Refining a nanobody against the methyltransferase RsmH

The nanobody in this study covered a largely helical surface of RsmH, a 16S rRNA (cytosine(1402)-N(4))-methyltransferase from Desulfovibrio. On that surface, leucine, methionine and aromatic side chains lay among many charged ones. All structures and binding effects described here came from calculation rather than experiment.

The target sequence, which may be one domain of the protein: RFEEAIGDVGWGKVDAVLLDIGVSSLQLDEAERGFSFYGDGPLDMRMDQHSGAPSAWHWVNRESFDRLKECIATLGEEPQAGRIARAIVDARQKNPIDTTAQLAALVEKAYPPAWRAKARRHPATRTFQALRMAVNDELGELRRFLDAILGRLSLGGRLAVISFHSLEDRMVKQTMRYWAEGCRCPRHVPVCVCHHVPEVEILYKKPVQADDDELAVNPRASSAKLRAVEKIAEAVS

The starting nanobody, a VHH of 114 residues: QVQLVESGGGLVQAGGSLRLSCAASGSEIRFFRTGWYRQAPGKQRELVAAISILLGTNYADSVKGRFTLSRDNAKNTVYLQMNSLKPEDTAVYYCNVKLRRSYWGQGTQVTVSS

Modelled complex:
Amino acid sequence: RFEEAIGDVGWGKVDAVLLDIGVSSLQLDEAERGFSFYGDGPLDMRMDQHSGAPSAWHWVNRESFDRLKECIATLGEEPQAGRIARAIVDARQKNPIDTTAQLAALVEKAYPPAWRAKARRHPATRTFQALRMAVNDELGELRRFLDAILGRLSLGGRLAVISFHSLEDRMVKQTMRYWAEGCRCPRHVPVCVCHHVPEVEILYKKPVQADDDELAVNPRASSAKLRAVEKIAEAVS
Amino acid sequence: QVQLVESGGGLVQAGGSLRLSCAASGSEIRFFRTGWYRQAPGKQRELVAAISILLGTNYADSVKGRFTLSRDNAKNTVYLQMNSLKPEDTAVYYCNVKLRRSYWGQGTQVTVSS
């Protein structure tokens, strides 16, 4: 990951960082990534298969209904998460779900016909995206990046983040607002004793979104949001 | 600003139950590790339970099987259900949200009488 690369070379401070979260999502839309559930294969989805981390198989066959539903609903933005999670849990009681084709068929069967009729993409796409994000801890990696990156920026340095997933955008937004806070004393304290100053200036009040020319070339840009900050002070603690 | 308000503490007999609540404002706690710590008199503050973004939970060995941590995203609230309470559970319980640094609530006293 980006944070690991910076640590490896021993960099002190950098003047500009651009994180494009959508690069991972675009890779899922390529033929090889889309092939993972149309071409039958093992339920893994780990970017580092040598890690000890739970695979997609573990998520599908061993995780609780509640965790599976939350994963599909939030990471996949899947309105049918409850039906899908129930179908998975019920099916795995008979036999493990071992392959991508088995899972895709199960998810498609669980989808209500009315929703299938108006879907612009395969019914299993959101579930597979959710599992990939969960298996690779993509929100956790974003959290760790955000927690570390401000200390790696020089004064006057800038961070820009492009996100394509609403949950990622909200995490970035709230983190940047947290960095931009001044006084952090409890509201009942009449005079500031924390002496905290804003660490960043938010460069755009609203996220920057794709224009019409970009949308004509890349339809996924319709969900893209850019947020950026400039570092204006070092954190005291 | 993140603000945390704990409630639900009190006096209870051994074997009883209590449910602690931590209502948060200022940020959506679902994006951060959240949980509960406790501090008995003369002891260091220790982790009791933490919950991750995808509802993964981690419990101290001393409370496993007796305490259950949950999160209600709609209410922006974390709950600690404490069952089969023991006098050793007597402590001030603190809600915690981990951003770059920890945010703490004011604490709520739990006292378990024998």

Residues are numbered sequentially along each chain, not by an antibody scheme. Each step made one or two swaps in the template, the best design up to that point. CDR1, CDR2 and CDR3 are the nanobody's binding loops.

1. When introduced into the starting binder, E28P was predicted to impair binding. E28, in CDR1, had formed a salt bridge with target R170 and a hydrogen bond with target Q174. Proline can make neither side-chain interaction and also restricts the backbone, either of which might explain why the variant could not be placed reliably. The template was retained.

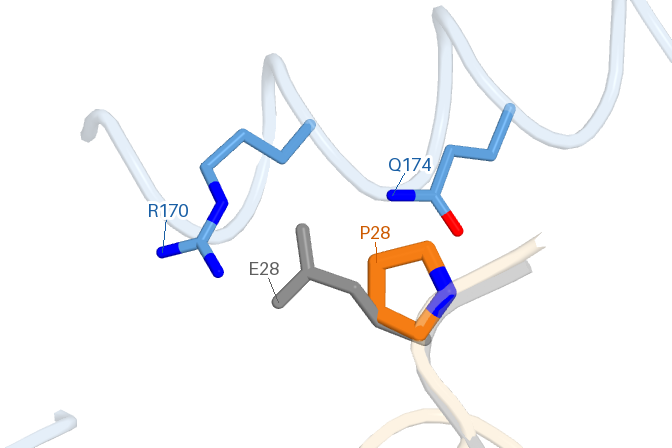
E28P near target R170 and Q174, with the variant laid onto the earlier pose; the old side chain is gray, the new one orange and the target's residues blue. The close-ups each come from a single predicted structure, whose polar contacts are dashed; the text goes by what most predictions agree on, which may be fewer bonds.

2. Relative to the template, I53M + L55Y was predicted to bind worse. In CDR2, I53 had rested against target L139, and L55 against target E70. The variant had no dependable pose. A longer chain at 53 or a bulky ring at 55 may have fitted poorly, but their effects could not be separated. Neither was kept.

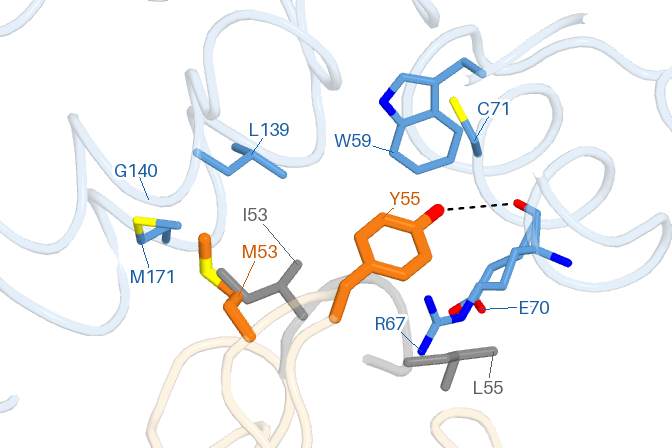
I53M + L55Y, with target W59, R67, E70, C71, L139, G140 and M171.

3. With R33N + L54S, the binder's modelled hold on the target tightened. R33, in CDR1, had sat near the like charge of target R144, whereas the neutral asparagine made no lasting contact. In CDR2, L54 had lain against target L75 and A134; serine instead hydrogen-bonded to target D137. Binder L55 gained contact with target L75 and a backbone hydrogen bond to target R67, while binder E28 and F31 lost contacts with target Q174. Relief of repulsion and the new polar bonds plausibly outweighed the losses. The pair entered the template.

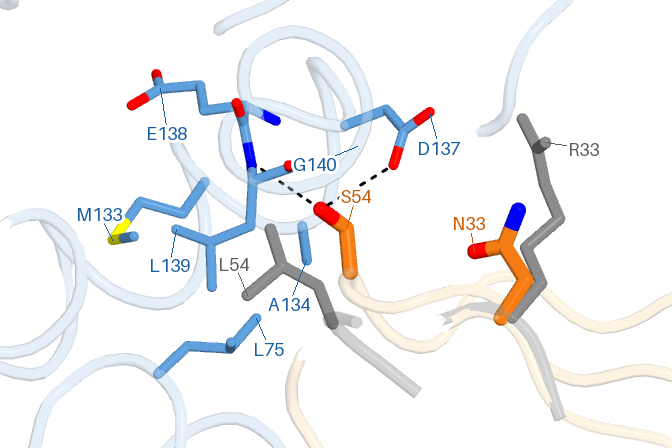
R33N + L54S, with the old binder laid onto the new pose and target residues including L75, A134 and D137.

4. As far as predicted binding went, S54G was detrimental. Without the serine hydroxyl, the hydrogen bond to target D137 disappeared, and glycine only grazed that residue. Binder E28 and F31 recovered their contacts with target Q174, but this did not compensate. The single swap suggested that the hydroxyl was useful, although glycine's flexibility may also have cost something. S54 stayed.

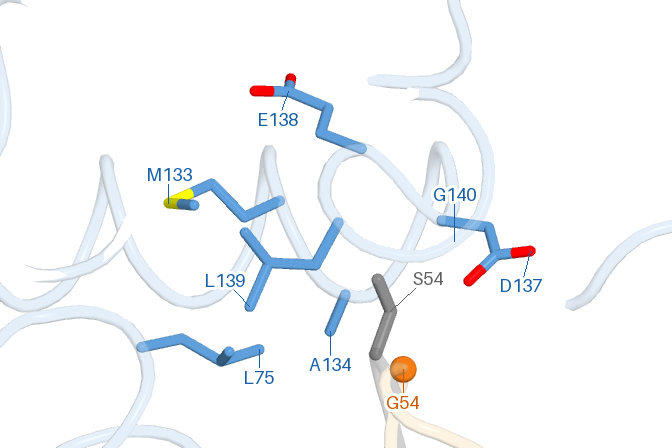
S54G, with target residues including D137, E138, L139 and G140.

5. E28L + L55F greatly weakened predicted binding. Binder E28 had made a backbone hydrogen bond to target Q174. Binder L55 had nestled against target E70, C71 and L75, with its backbone bonded to target R67. No trustworthy pose emerged for the variant. A nonpolar group in the polar surroundings of 28, or a rigid ring at 55, could have been responsible. Both were discarded.

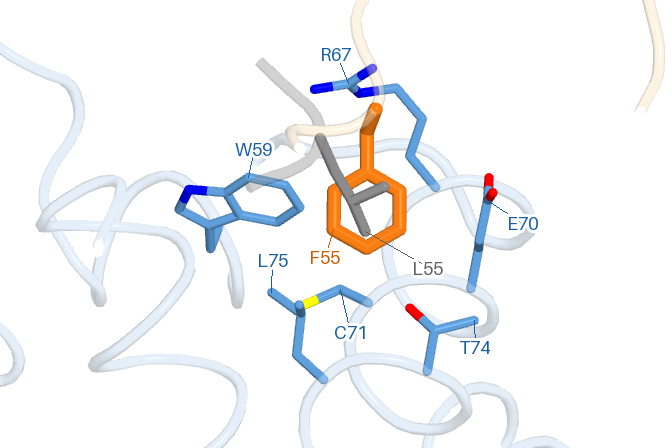
L55F, with target W59, R67, E70, C71, T74 and L75.

6. In this binder, I51Y + Y103V sharply reduced computed binding. I51, in CDR2, had no persistent contact with the target, while Y103, in CDR3, had hydrogen-bonded to target Y178. The variant's placement was uncertain. Valine could not supply that bond, and tyrosine at 51 might have disturbed the nanobody's own packing. The template stood.

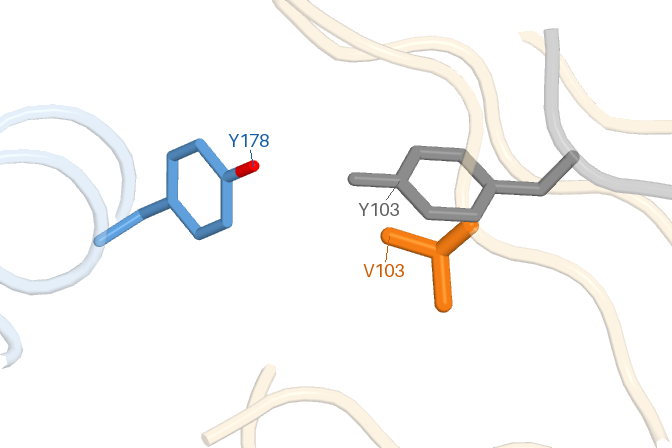
Y103V, with target Y178.

7. When introduced into the template, I53V was predicted to improve binding. Binder I53 had touched target L139 and R143; valine kept both contacts and added target M171. Binder S54 also gained a hydrogen bond to the backbone of target G140, and binder R100 came against target L150. Valine is one methylene group smaller than isoleucine, so the added contacts suggested that the loop had settled more closely. V53 was carried forward.

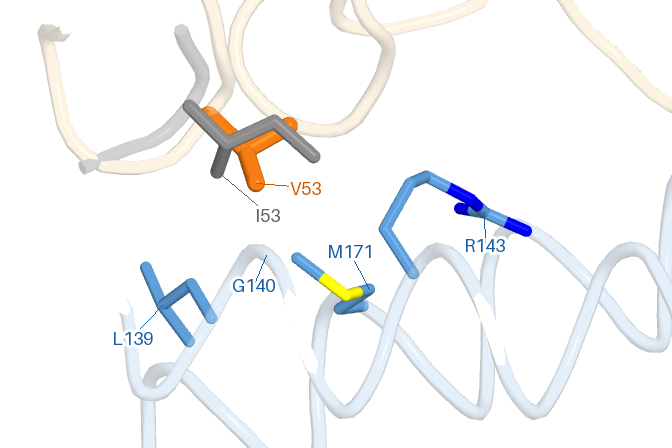
I53V, with target L139, G140, R143 and M171.

8. Relative to the template, R101Q + S102D was expected to bind better. At position 101 of CDR3, arginine and glutamine alike only brushed target Y178 and S237, and neither residue at 102 made a stable contact. The contacts therefore did not explain the gain. The pair made the loop more negative, which might have suited an arginine-rich surface. Both swaps were adopted.

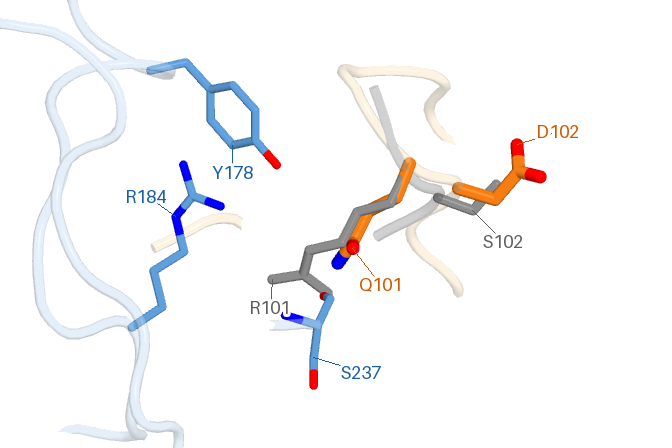
R101Q + S102D, with target Y178, R184 and S237.

9. With N33M, the predicted hold on the target loosened. Binder N33 had made only glancing contact with target R143, and methionine made none that lasted. So small a difference hardly accounted for the result, though a short polar residue may have suited CDR1 better than a long one. N33 remained.

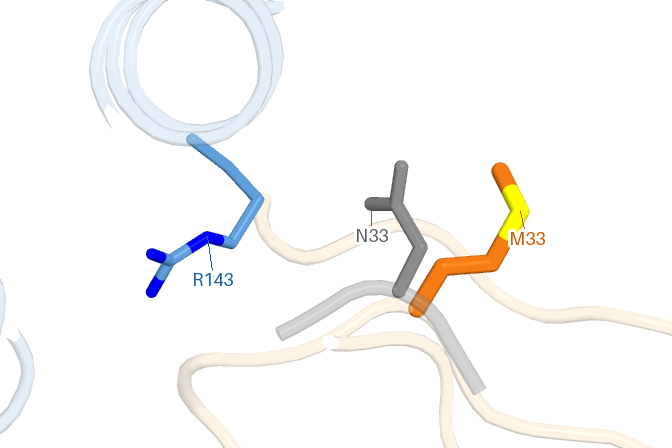
N33M, with target R143.

10. For modelled binding, L55M + R100M was detrimental. Binder L55 had by now contacted target W59, E70, C71 and L75. Methionine kept E70, C71 and the backbone bond to target R67, but lost the hydrophobic W59 and L75. In CDR3, R100 had touched target L150 and formed a salt bridge with target E199; M100 lay instead against target D147, Y178 and W179. Binder L99 gained a backbone hydrogen bond to target Y178. The lost packing or the lost charge pair could have explained the decline, and neither swap was kept.

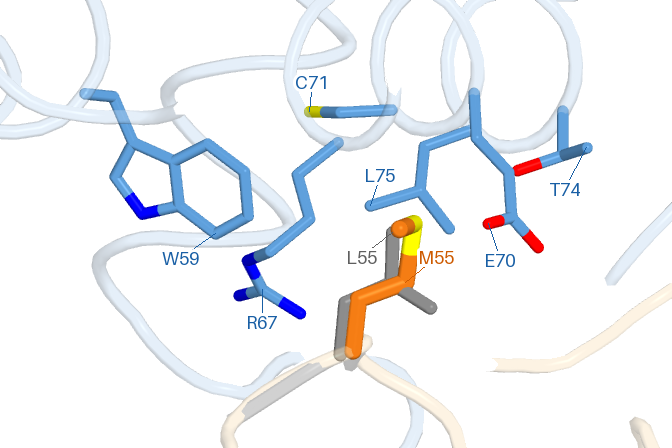
L55M, with target W59, R67, E70, C71, T74 and L75.

11. R30D + L55V was calculated to weaken binding severely. R30, in CDR1, had hydrogen-bonded to the backbone of target T74, although it lay near the positive charge of target R170. The variant could not be positioned with confidence. Aspartate removed the like-charge pairing but may have been unable to replace the bond, and valine may have been too short to span the target patch from W59 to L75. The template was unchanged.

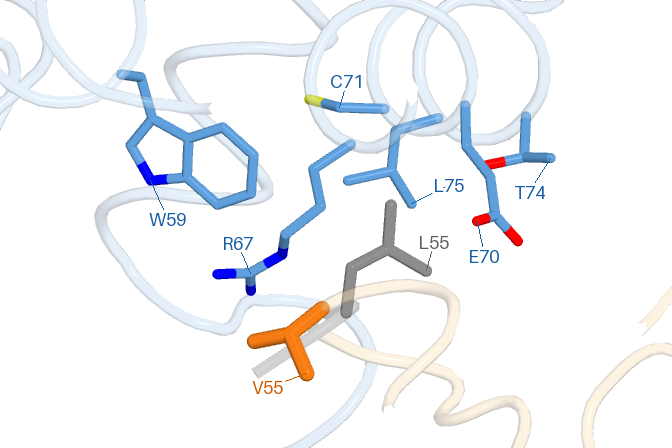
L55V, with target W59, R67, E70, C71, T74 and L75.

12. In this binder, R100G did not appreciably alter predicted binding. The salt bridge to target E199 and the contact with target L150 vanished, leaving glycine in faint contact with target D147. Binder L99 again gained a backbone hydrogen bond to target Y178. Either that bond compensated or the salt bridge had been worth little, as is common for solvent-exposed pairs. This hinted that losing arginine was not the main cost in step 10. R100 was retained.

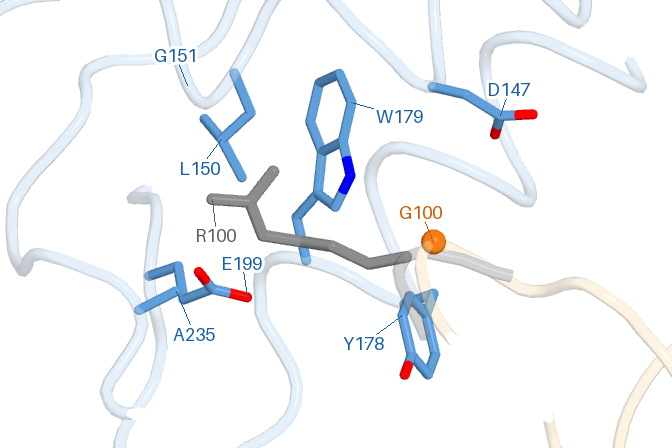
R100G, with target residues including D147, L150, Y178 and E199.

13. When introduced into the template, E28D + R30I improved computed binding. Binder E28 had bridged to target R170 and hydrogen-bonded to target Q174. The shorter aspartate gave up the salt bridge but bonded to Q174 through both side chain and backbone. Binder I30 leaned on target T74, replacing arginine's hydrogen bond and removing a positive charge near target R170. Framework N73 of the binder gained hydrogen bonds to target E70 and T74, and binder R100 reached target D147. Less repulsion and a closer fit probably helped, though neither swap could be credited alone. Both joined the template.

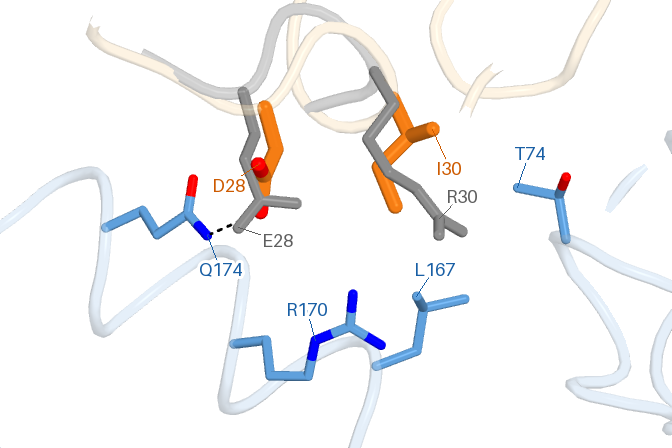
E28D + R30I, with target T74, L167, R170 and Q174.

14. Relative to the template, T57I + L99R was predicted to bind about the same. In CDR2, isoleucine made fuller contact with target R67 than threonine had. In CDR3, arginine lay against target Y178 as leucine had, presumably through its hydrocarbon stem. However, binder Q1 and D28 lost backbone hydrogen bonds to target E181 and Q174, respectively, and binder Y103 lost its packing against Y178. Gains and losses apparently cancelled, and the pair was not adopted.

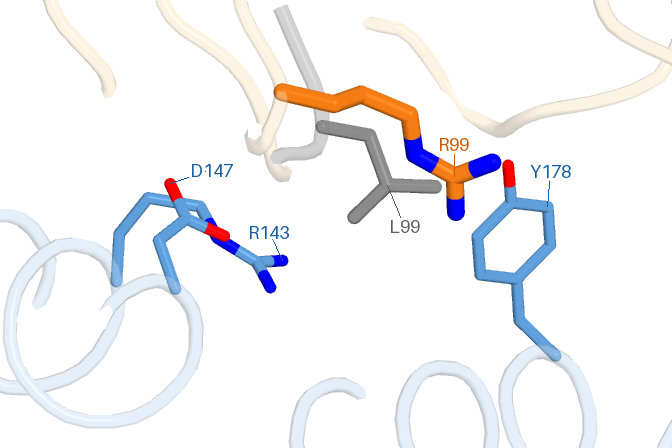
L99R, with target R143, D147 and Y178.

15. With F32Y + S54Y, the modelled hold loosened greatly. In CDR1, tyrosine lay against target R143 just as F32 had. At binder position 54, tyrosine still touched target D137 but lost serine's hydrogen bonds to D137 and G140. Binder L55 lost target W59, and binder R100 exchanged target D147 for Y178. Together with step 4, this pointed to a need for a small hydrogen-bonding residue at 54, although a cost from F32Y could not be excluded. Both were rejected.

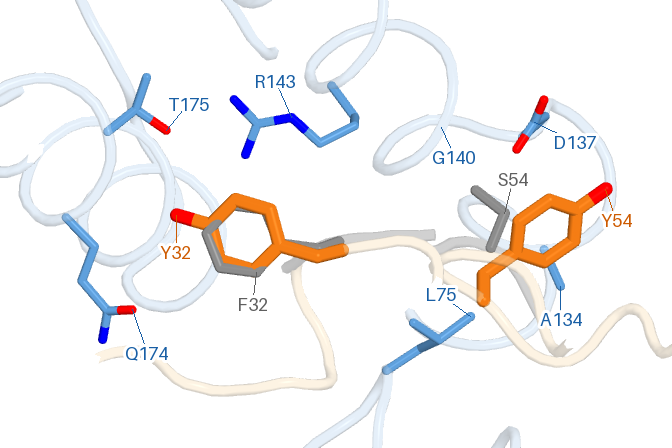
F32Y + S54Y, with target residues including D137, G140 and R143.

16. As far as predicted binding went, L55D + L99F was roughly neutral. Aspartate lost all of binder L55's steady contacts, while F99 extended from target Y178 to T175 and W179. The pose shifted: binder V2 and S27 engaged target Y178, and the backbone of binder G26 bonded to target R177. Meanwhile, contacts from binder Q1, I30 and S54 to target E181, T74 and D137, respectively, were lost. The new arrangement seemed to offset the loss at 55 without bettering the template, which was kept.

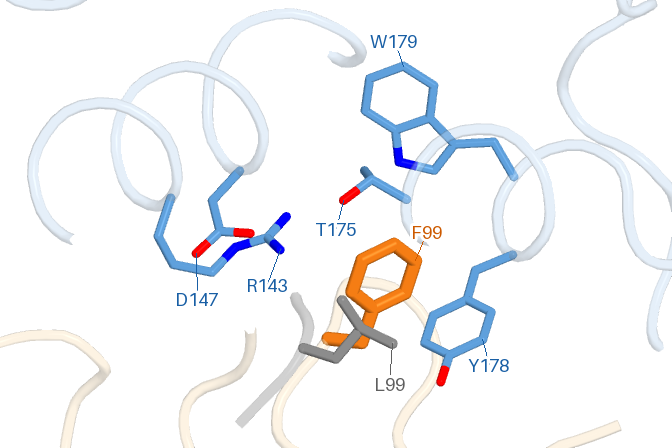
L99F, with target R143, D147, T175, Y178 and W179.

The best design was thus that of step 13, carrying E28D + R30I + R33N + I53V + L54S + R101Q + S102D. It was predicted to bind far better than the starting nanobody, and its interface was modelled with confidence.

Its sequence: QVQLVESGGGLVQAGGSLRLSCAASGSDIIFFNTGWYRQAPGKQRELVAAISVSLGTNYADSVKGRFTLSRDNAKNTVYLQMNSLKPEDTAVYYCNVKLRQDYWGQGTQVTVSS

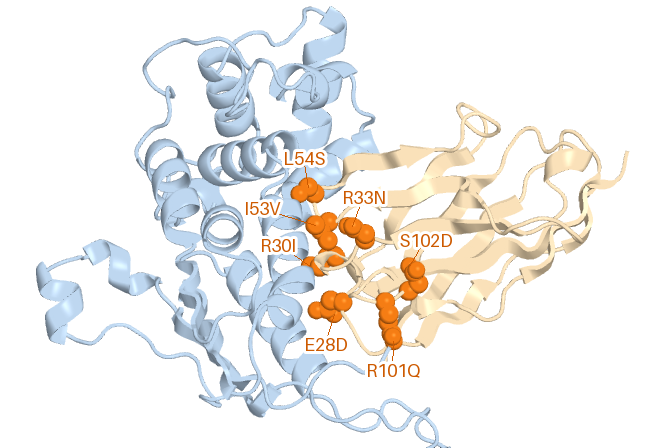
The whole final complex, with the target pale blue, the binder pale orange and the side chains that differ from the start as orange spheres.

The predictions favored a closely fitted CDR2: a compact hydrophobic valine at 53 against target L139, R143 and M171, a serine at 54 bonding to target D137 and G140, and a leucine at 55 against target W59, E70, C71 and L75. In CDR1, they favored aspartate at 28 for target Q174, together with isoleucine at 30 for target T74, and a short neutral residue at 33. Binder F31, never varied, covered target L167, R170, M171 and Q174, while F32 met target R143. In CDR3, L99 and Y103 held target Y178, Q101 and D102 helped as a pair, and the charge at 100 appeared dispensable. The binder's framework added Q1 at target E181 and R184, and R71 and N73 at target E70.

The predictions argued against proline at 28, methionine at 33, glycine or probably a large ring at 54, and, more tentatively, positive charges beside target R144 and R170. Replacing L55 never brought a predicted gain, but it was always paired with another swap, and one such pair broke even in a shifted pose.